The target is the CRISPR-associated protein Csx20 from Campylobacter.

Target sequence: MARLFLLISHTLSPEQINDARISLGVSKIIKFDKELMAKWMNIPPKISDLSEYLAEFREALLSCKAGDFILIQGEFGATYHMVNYAKSIGLKPIYATTAKDSKELVQDGVTKKISIFKHIRFREY

Starting minibinder sequence: MSEKERLVREVLRYAKEDPEDVANFVYFNFGVYPDDPTDLSDVLVLLRYLSKERLRRVLEAFQQ

Predicted complex (target, then binder):
Amino acid sequence: MARLFLLISHTLSPEQINDARISLGVSKIIKFDKELMAKWMNIPPKISDLSEYLAEFREALLSCKAGDFILIQGEFGATYHMVNYAKSIGLKPIYATTAKDSKELVQDGVTKKISIFKHIRFREY
Amino acid sequence: MSEKERLVREVLRYAKEDPEDVANFVYFNFGVYPDDPTDLSDVLVLLRYLSKERLRRVLEAFQQ
């Protein structure tokens, strides 16, 4: 059965976990090392070429097997790089789609809005 | 003062310096976003919406 690796900055909701199992047929959801993920969440804005910085991530993906799914969401340049790399080694890079919902809240007699992004599905890059 | 109100006040200190930075962290981690991430009052509404556990995660991230 296929596995789902997580290259994202947040934990999956129970709804997202259930959708991965039902829609993608995955049996295991696997996180990368915490220190590696901290680097994923803090891509340096000052370096012009991410290739060397991302080598550690490319090496981490070598533990994946062809046909595995990998959920990739993060800084645009790093995401683009890692999506292309994942494809090149036979992985299936995916992302979560969401629907925007609005919630009105009252603060000190004033109505304010927040946006809630609800999970819809996983989609291949 | 409740534990949640204390946590909101603690995170608010960081939001006063850069409300958009706090709002973006909340979006990337929890999928919730204020109407105007540069408006402190909108960010405060967001912080009051979050659970205590989520507020602790925000605070931990910004105290580093």

Every structure and binding outcome here is computed from modelled interfaces rather than measured.

Real talk, is G31F/Y49M bad news for binding? The binder's Gly31, in a loop, makes a backbone hydrogen bond with target Phe117, while its Tyr49, on helix 3, rests against target Lys103, Leu105 and Ile114. Yes, predicted binding suffers, and the starting design remains the running best. The variant has no reliable placement on the target, so we cannot tell whether the ring added at 31 or the ring lost at 49 is responsible.

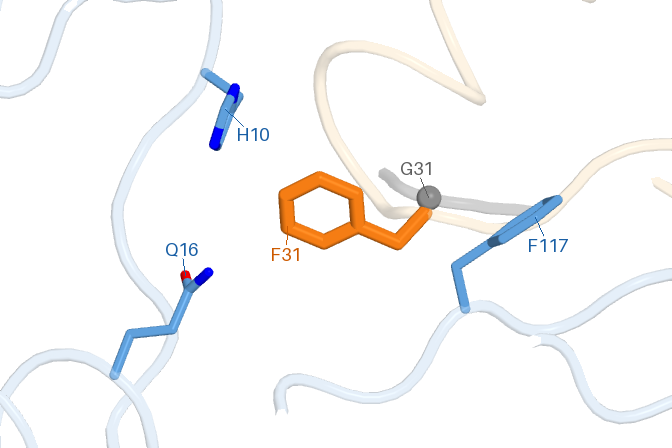
G31F beside target His10, Gln16 and Phe117, with the old side chain in gray, the new one in orange and target residues in blue. Dashes in these pictures mark polar contacts in a single prediction; the discussion ignores those that don't recur across predictions.

Does N29S/R57Y compromise binding relative to the running best? Binder Asn29, on helix 2, only grazes target Ser9 and His10, and Arg57, on helix 4, just reaches target Thr11. No, it is predicted to match it, and neither change is kept. Ser29 brushes target His10 and Thr11, and Tyr57 stays at the edge of Thr11. Trading one faint contact for another probably matters little.

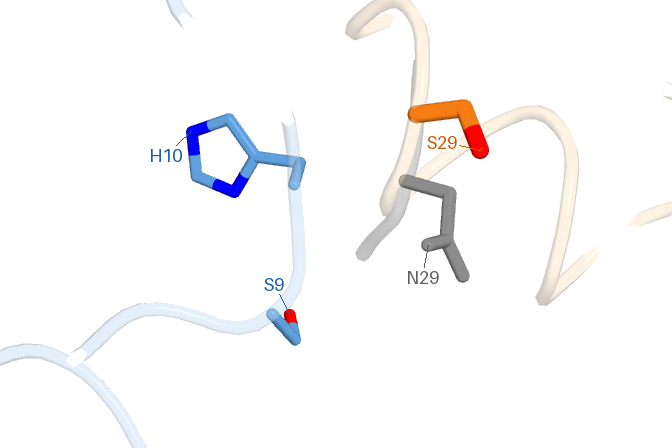
N29S with target Ser9 and His10.

Is binding enhanced by the V32Q/V45L variant? Binder Val32, on the strand, sits against target Ile114, and Val45, on helix 3, nestles among target Leu105, Gln107 and Lys112. No, predicted binding is diminished, and no trustworthy complex emerges. A polar glutamine beside isoleucine, or a longer leucine in a snug space, could each be the cause.

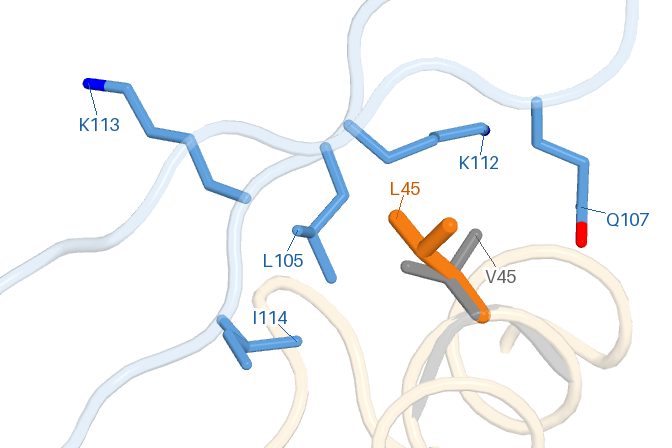
V45L, overlaid on the earlier pose, with target Leu105, Gln107, Lys112 and Ile114.

Could Y27I/D35M weaken the interaction? Binder Tyr27, on helix 2, leans on target Phe117, while the loop residue Asp35 lies against target Lys113 and shares a backbone hydrogen bond with it. Yes, it is predicted to weaken it. The binder's position becomes too uncertain to read contacts. Losing an aromatic partner for phenylalanine or a negative charge near lysine may contribute.

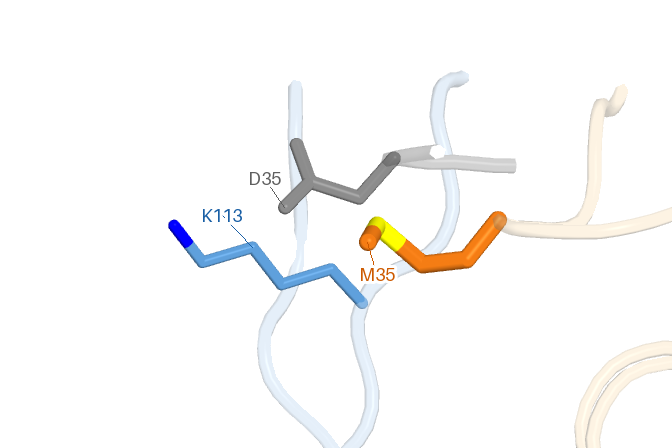
D35M next to target Lys113.

Suppose we need a binder at least as good as the running best: does F28Y/S41T clear that bar? Binder Phe28, on helix 2, skims target His10, and Ser41, on helix 3, hydrogen-bonds to target Lys112. Yes, it is a predicted match, though a tie is not carried forward. Tyr28 still skims the histidine, while Thr41 only brushes the lysine, which suggests that the serine's hydrogen bond is dispensable here.

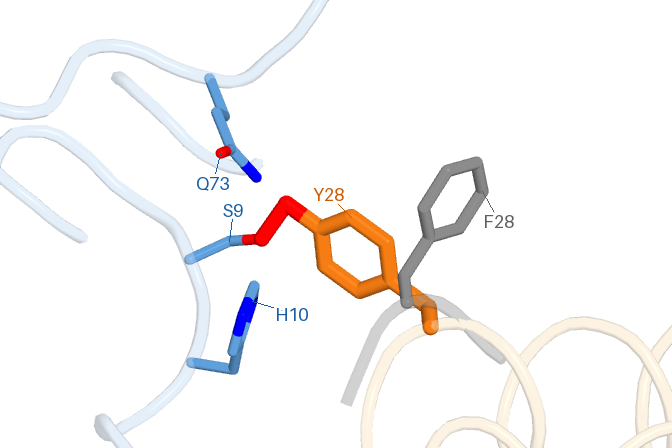
F28Y with target Ser9, His10 and Gln73.

Frankly, is N29Y/P34V bad news? Binder Asn29 has only glancing contact with target Ser9 and His10, as does Pro34, on the strand, with target Lys113 and Ile114. Yes, computed binding suffers, with no convincing docked arrangement. Such light contacts do not explain the loss. Proline restricts the backbone and may help shape the strand, but the bulky tyrosine could equally be at fault.

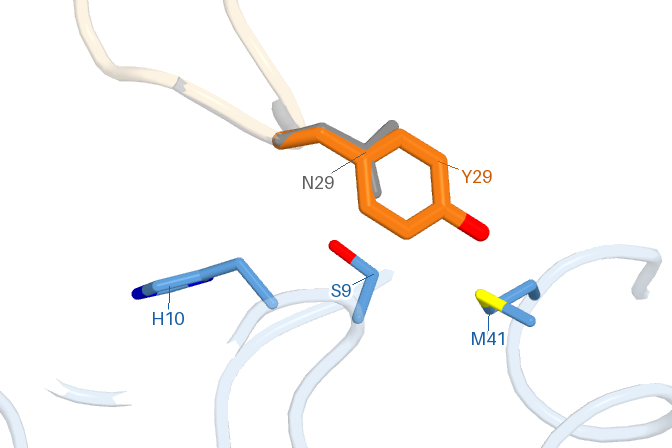
N29Y, overlaid on the earlier pose, with target Ser9, His10 and Met41.

Does G31F/Y49E compromise binding? Recall that binder Gly31 bonds to the backbone of target Phe117, and binder Tyr49 covers target Lys103, Leu105 and Ile114. Yes, it is predicted to compromise it, and the binding geometry is unresolved. Glutamate might suit the lysine, but it is a poor neighbour for leucine and isoleucine. Since Phe31 again arrives with a change at 49, we still cannot separate their effects.

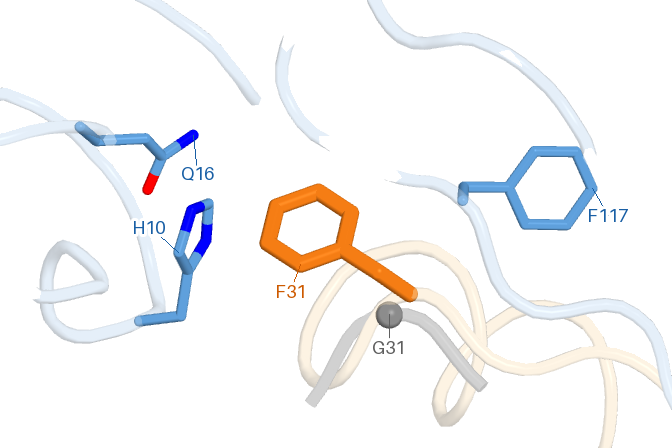
G31F with target His10, Gln16 and Phe117.

Is binding enhanced by V32A/S41T? Binder Val32 presses on target Ile114, and binder Ser41 hydrogen-bonds to target Lys112. No, predicted binding is essentially unaltered, so we stay with the starting design. Ala32 lightly touches target Ser115 and Ile116, Thr41 rests on Lys112, and binder Tyr49 picks up contact with Ile116. Small losses and gains may cancel, and position 32 seems to tolerate a smaller nonpolar side chain.

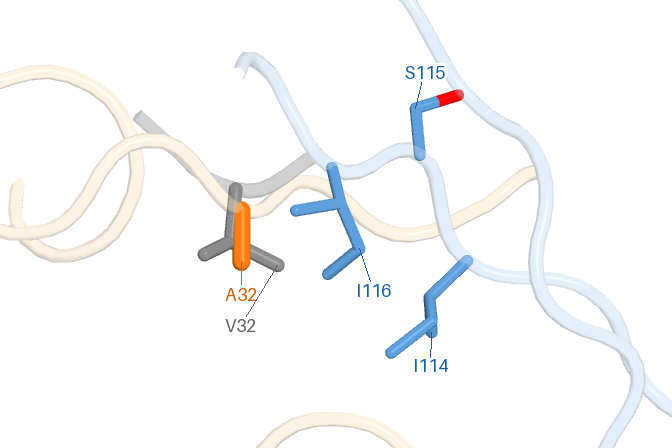
V32A with target Ile114, Ser115 and Ile116.

Could L44Y/Y49Q weaken the interaction? Both positions lie on the binder's helix 3, where Leu44 meets target Gln107 and Tyr49 meets target Lys103, Leu105 and Ile114. Yes, weaker binding is expected, and the variant finds no dependable seat on the target. Glutamine lacks tyrosine's broad nonpolar face, a plausible cost, although the larger residue at 44 may also interfere.

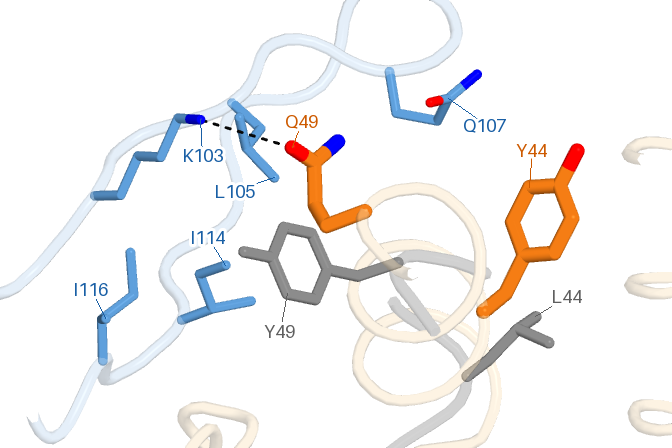
L44Y/Y49Q with target Lys103, Leu105, Gln107, Ile114 and Ile116.

If we must at least equal the running best, does F28Y/Y33R qualify? Binder Phe28 grazes target His10, and Tyr33, on the strand, pairs its backbone with target Ser115. Yes, it is predicted to equal it, without replacing it. Tyr28 still grazes His10, while Arg33 keeps the backbone bond and lies against target Phe117. A bond between backbones needs no particular side chain, which probably explains the tolerance.

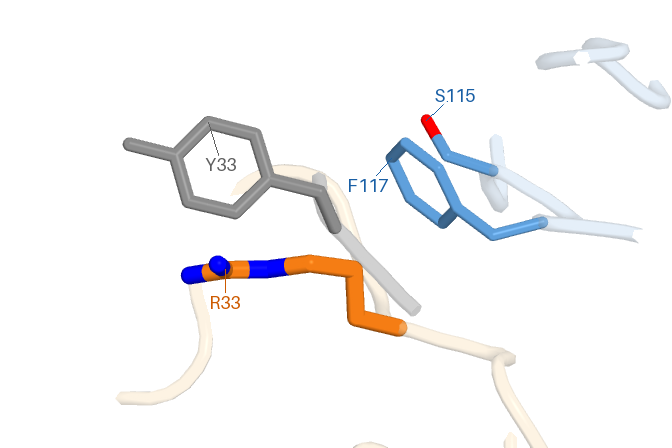
Y33R with target Ser115 and Phe117.

Honestly, is L44Y/Y49R bad news for binding? Again we replace binder Leu44, against target Gln107, and binder Tyr49, against target Lys103, Leu105 and Ile114. Yes, modelled binding suffers, and the new contacts cannot be assigned with confidence. Arginine would bring positive charge to a greasy patch bordered by lysine. However, both variants containing Tyr44 have fared worse, so it remains a suspect too.

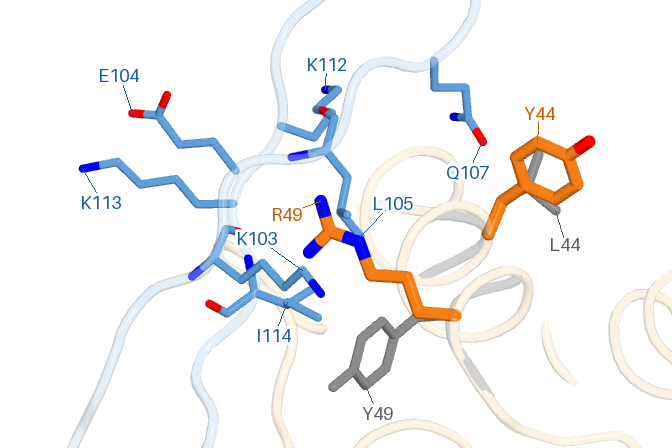
L44Y/Y49R, overlaid on the earlier pose, with target Lys103, Leu105, Gln107 and Ile114.

Does G31W/V32A compromise binding relative to the running best? Binder Gly31 offers only its backbone bond to target Phe117, and binder Val32 sits on target Ile114. No, it is a large predicted improvement, and it becomes the running best.

Trp31 keeps the backbone bond, settles against target His10, Gln16, Thr98 and Phe117, and hydrogen-bonds to the backbone of target Thr11. Ala32 just brushes target Ser115, Ile116 and Phe117. Nearby, binder Tyr27 now presses on target His10, and binder Phe28 on Ser9 and His10. Tryptophan combines a broad ring with a hydrogen-bond donor, which plausibly suits this partly polar site. V32A appeared in a neutral variant earlier, pointing toward the tryptophan, but the two changes may cooperate.

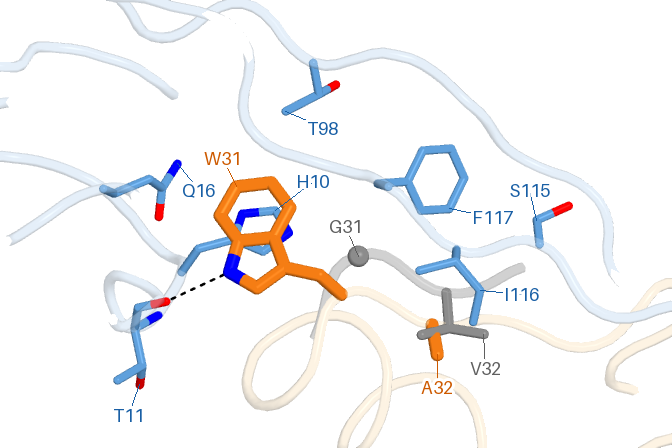
G31W/V32A with target His10, Thr11, Gln16, Thr98, Ser115, Ile116 and Phe117.

Is binding enhanced by N29Q/W31S? In the running best, binder Asn29 hydrogen-bonds to target Thr11, and Trp31 fills the space among target His10, Gln16, Thr98 and Phe117. No, predicted binding is greatly diminished, with no credible pose to inspect. Serine is presumably too small to replace the ring, and lengthening residue 29 may also disturb its hydrogen bond.

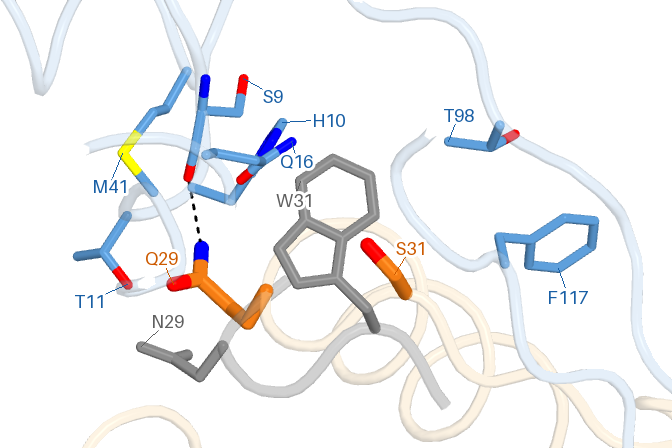
N29Q/W31S with target Ser9, His10, Thr11, Gln16, Thr98 and Phe117.

Could F28L/Y49W weaken the interaction? Binder Phe28 now lies against target Ser9 and His10 and shares a backbone bond with Thr11, while binder Tyr49 contacts target Lys103, Ile114 and Ile116. Unlikely; it is predicted to strengthen it, and both changes join the running best. Leu28 preserves the phenylalanine's contacts, so a ring seems unnecessary there. Trp49 trades Lys103 for target Leu105 and keeps both isoleucines. Better coverage of this hydrophobic patch is a reasonable explanation, though the gain belongs to the pair.

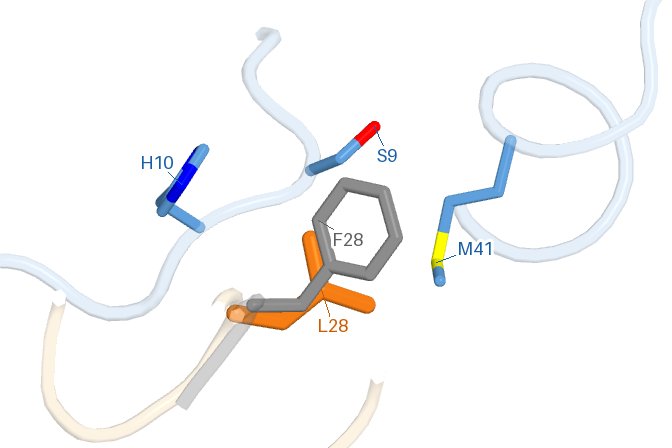
F28L with target Ser9, His10 and Met41.

We want nothing weaker than the running best, so does R48N/W49D meet that standard? On helix 3, binder Arg48 hydrogen-bonds to target Gln107, and Trp49 spans target Leu105, Ile114 and Ile116. No, it is predicted to fall far short, and its placement is uncertain. A short, charged aspartate is probably ill suited to that nonpolar surface, and asparagine may not reach the glutamine.

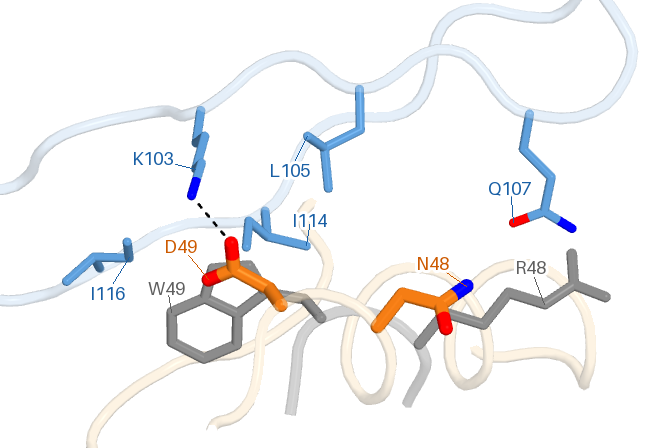
R48N/W49D with target Lys103, Leu105, Gln107, Ile114 and Ile116.

Plainly put, is S41H/W49V bad news? Binder Ser41 now hydrogen-bonds to target Lys112 and, through its backbone, to Gln107, while binder Trp49 covers target Leu105, Ile114 and Ile116. Yes, predicted binding suffers badly. His41 rests against Gln107 and Lys112 without those hydrogen bonds, Val49 reaches only Ile114, and binder Leu44 loses its hold on Gln107. Being hydrophobic may not be enough at 49 without size, although the histidine could share the blame.

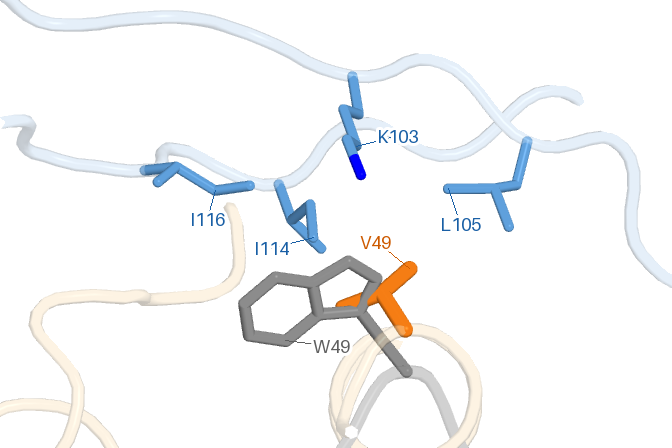
W49V with target Lys103, Leu105, Ile114 and Ile116.

Does Y33E/D35E compromise binding? Binder Tyr33 pairs its backbone with target Ser115, and binder Asp35 at this stage simply lies against target Lys113. No, it is a predicted improvement, and this variant becomes the running best. Glu33 keeps the backbone bond and adds contact with target Phe117, while Glu35 restores the backbone bond to Lys113 seen in the starting design. Longer strand pairing and added negative charge near the target's lysines may both help, but neither change is tested alone.

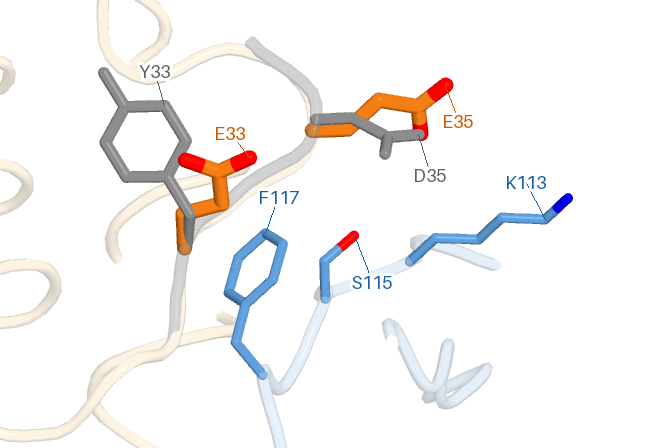
Y33E/D35E with target Lys113, Ser115 and Phe117.

Is binding enhanced by A32G/R48M? Binder Ala32 now tucks against target Ile116, and binder Arg48 hydrogen-bonds to target Gln107. No, computed binding is sharply diminished, and no well-defined complex appears. Glycine removes the methyl group and may loosen the strand, while methionine cannot donate arginine's hydrogen bond. Either loss could matter.

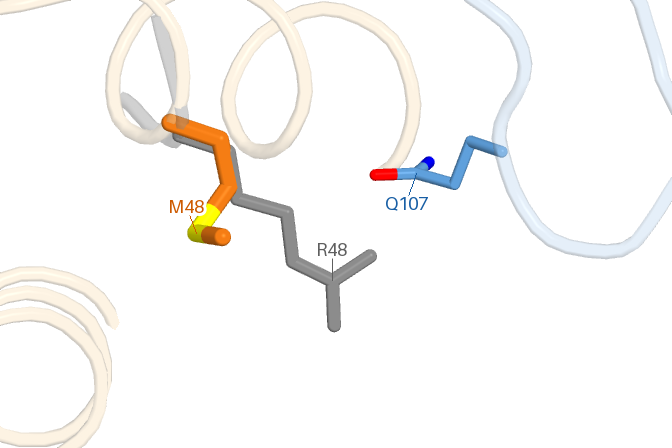
R48M, overlaid on the earlier pose, with target Gln107.

Could P34F/D42E weaken the interaction? Binder Pro34 skims target Lys113 and Ile114, and Asp42, on helix 3, forms a salt bridge with target Lys112. Yes, it is predicted to weaken it greatly, leaving the binder's orientation in doubt. Glutamate keeps the charge, but its extra length may misalign the bridge. Both variants that replace Pro34 fare worse, which hints at a structural role without isolating one.

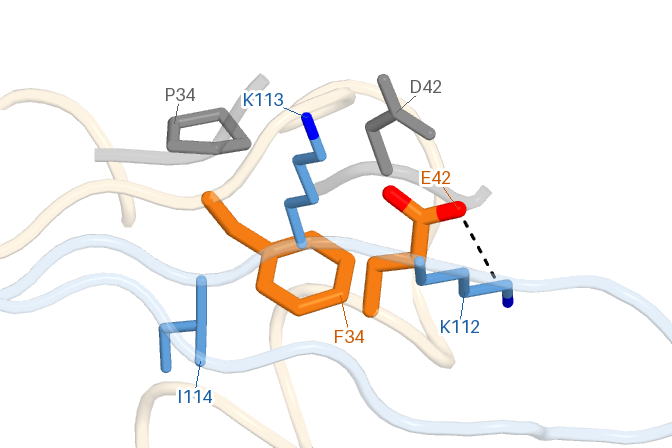
P34F/D42E with target Lys112, Lys113 and Ile114.

The overall best design carries F28L/G31W/V32A/Y33E/D35E/Y49W. It is predicted to bind far better than the starting design, and its interface is modelled with confidence.

Final sequence: MSEKERLVREVLRYAKEDPEDVANFVYLNFWAEPEDPTDLSDVLVLLRWLSKERLRRVLEAFQQ

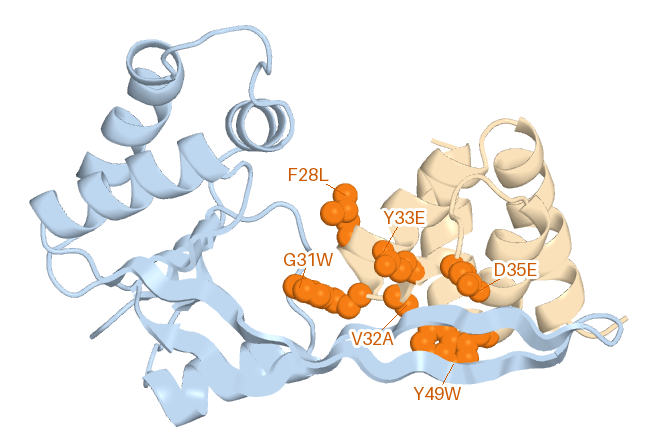
The whole final complex, with the target in pale blue, the binder in pale orange and the side chains that differ from the start as orange spheres.

So what does this target want from a binder? The predictions favor two large aromatic anchors with a paired strand between them. One is tryptophan at binder position 31, lying among target His10, Gln16, Thr98 and Phe117 and bonding to the backbone of Thr11. Binder Tyr27, Leu28 and Asn29 support it along the target loop from Ser9 to Thr11. The other is tryptophan at 49, spread over target Leu105, Ile114 and Ile116.

Between the anchors, the backbones of binder residues 31, 33 and 35 pair with target Phe117, Ser115 and Lys113. Here the predictions favor a small alanine at 32, proline retained at 34, and glutamates at 33 and 35, although 33 also tolerates tyrosine or arginine. On helix 3, the favored design keeps Ser41, Asp42 and Arg48 as polar partners for target Gln107 and Lys112, with Leu44, Val45 and Leu46 supplying nonpolar packing.

The predictions argue against shrinking either anchor, putting a non-aromatic residue at 49, placing glycine or glutamine at 32, and replacing Pro34 or Arg48. Because every variant changes two residues at once, these preferences are firmer for the combinations than for any single position.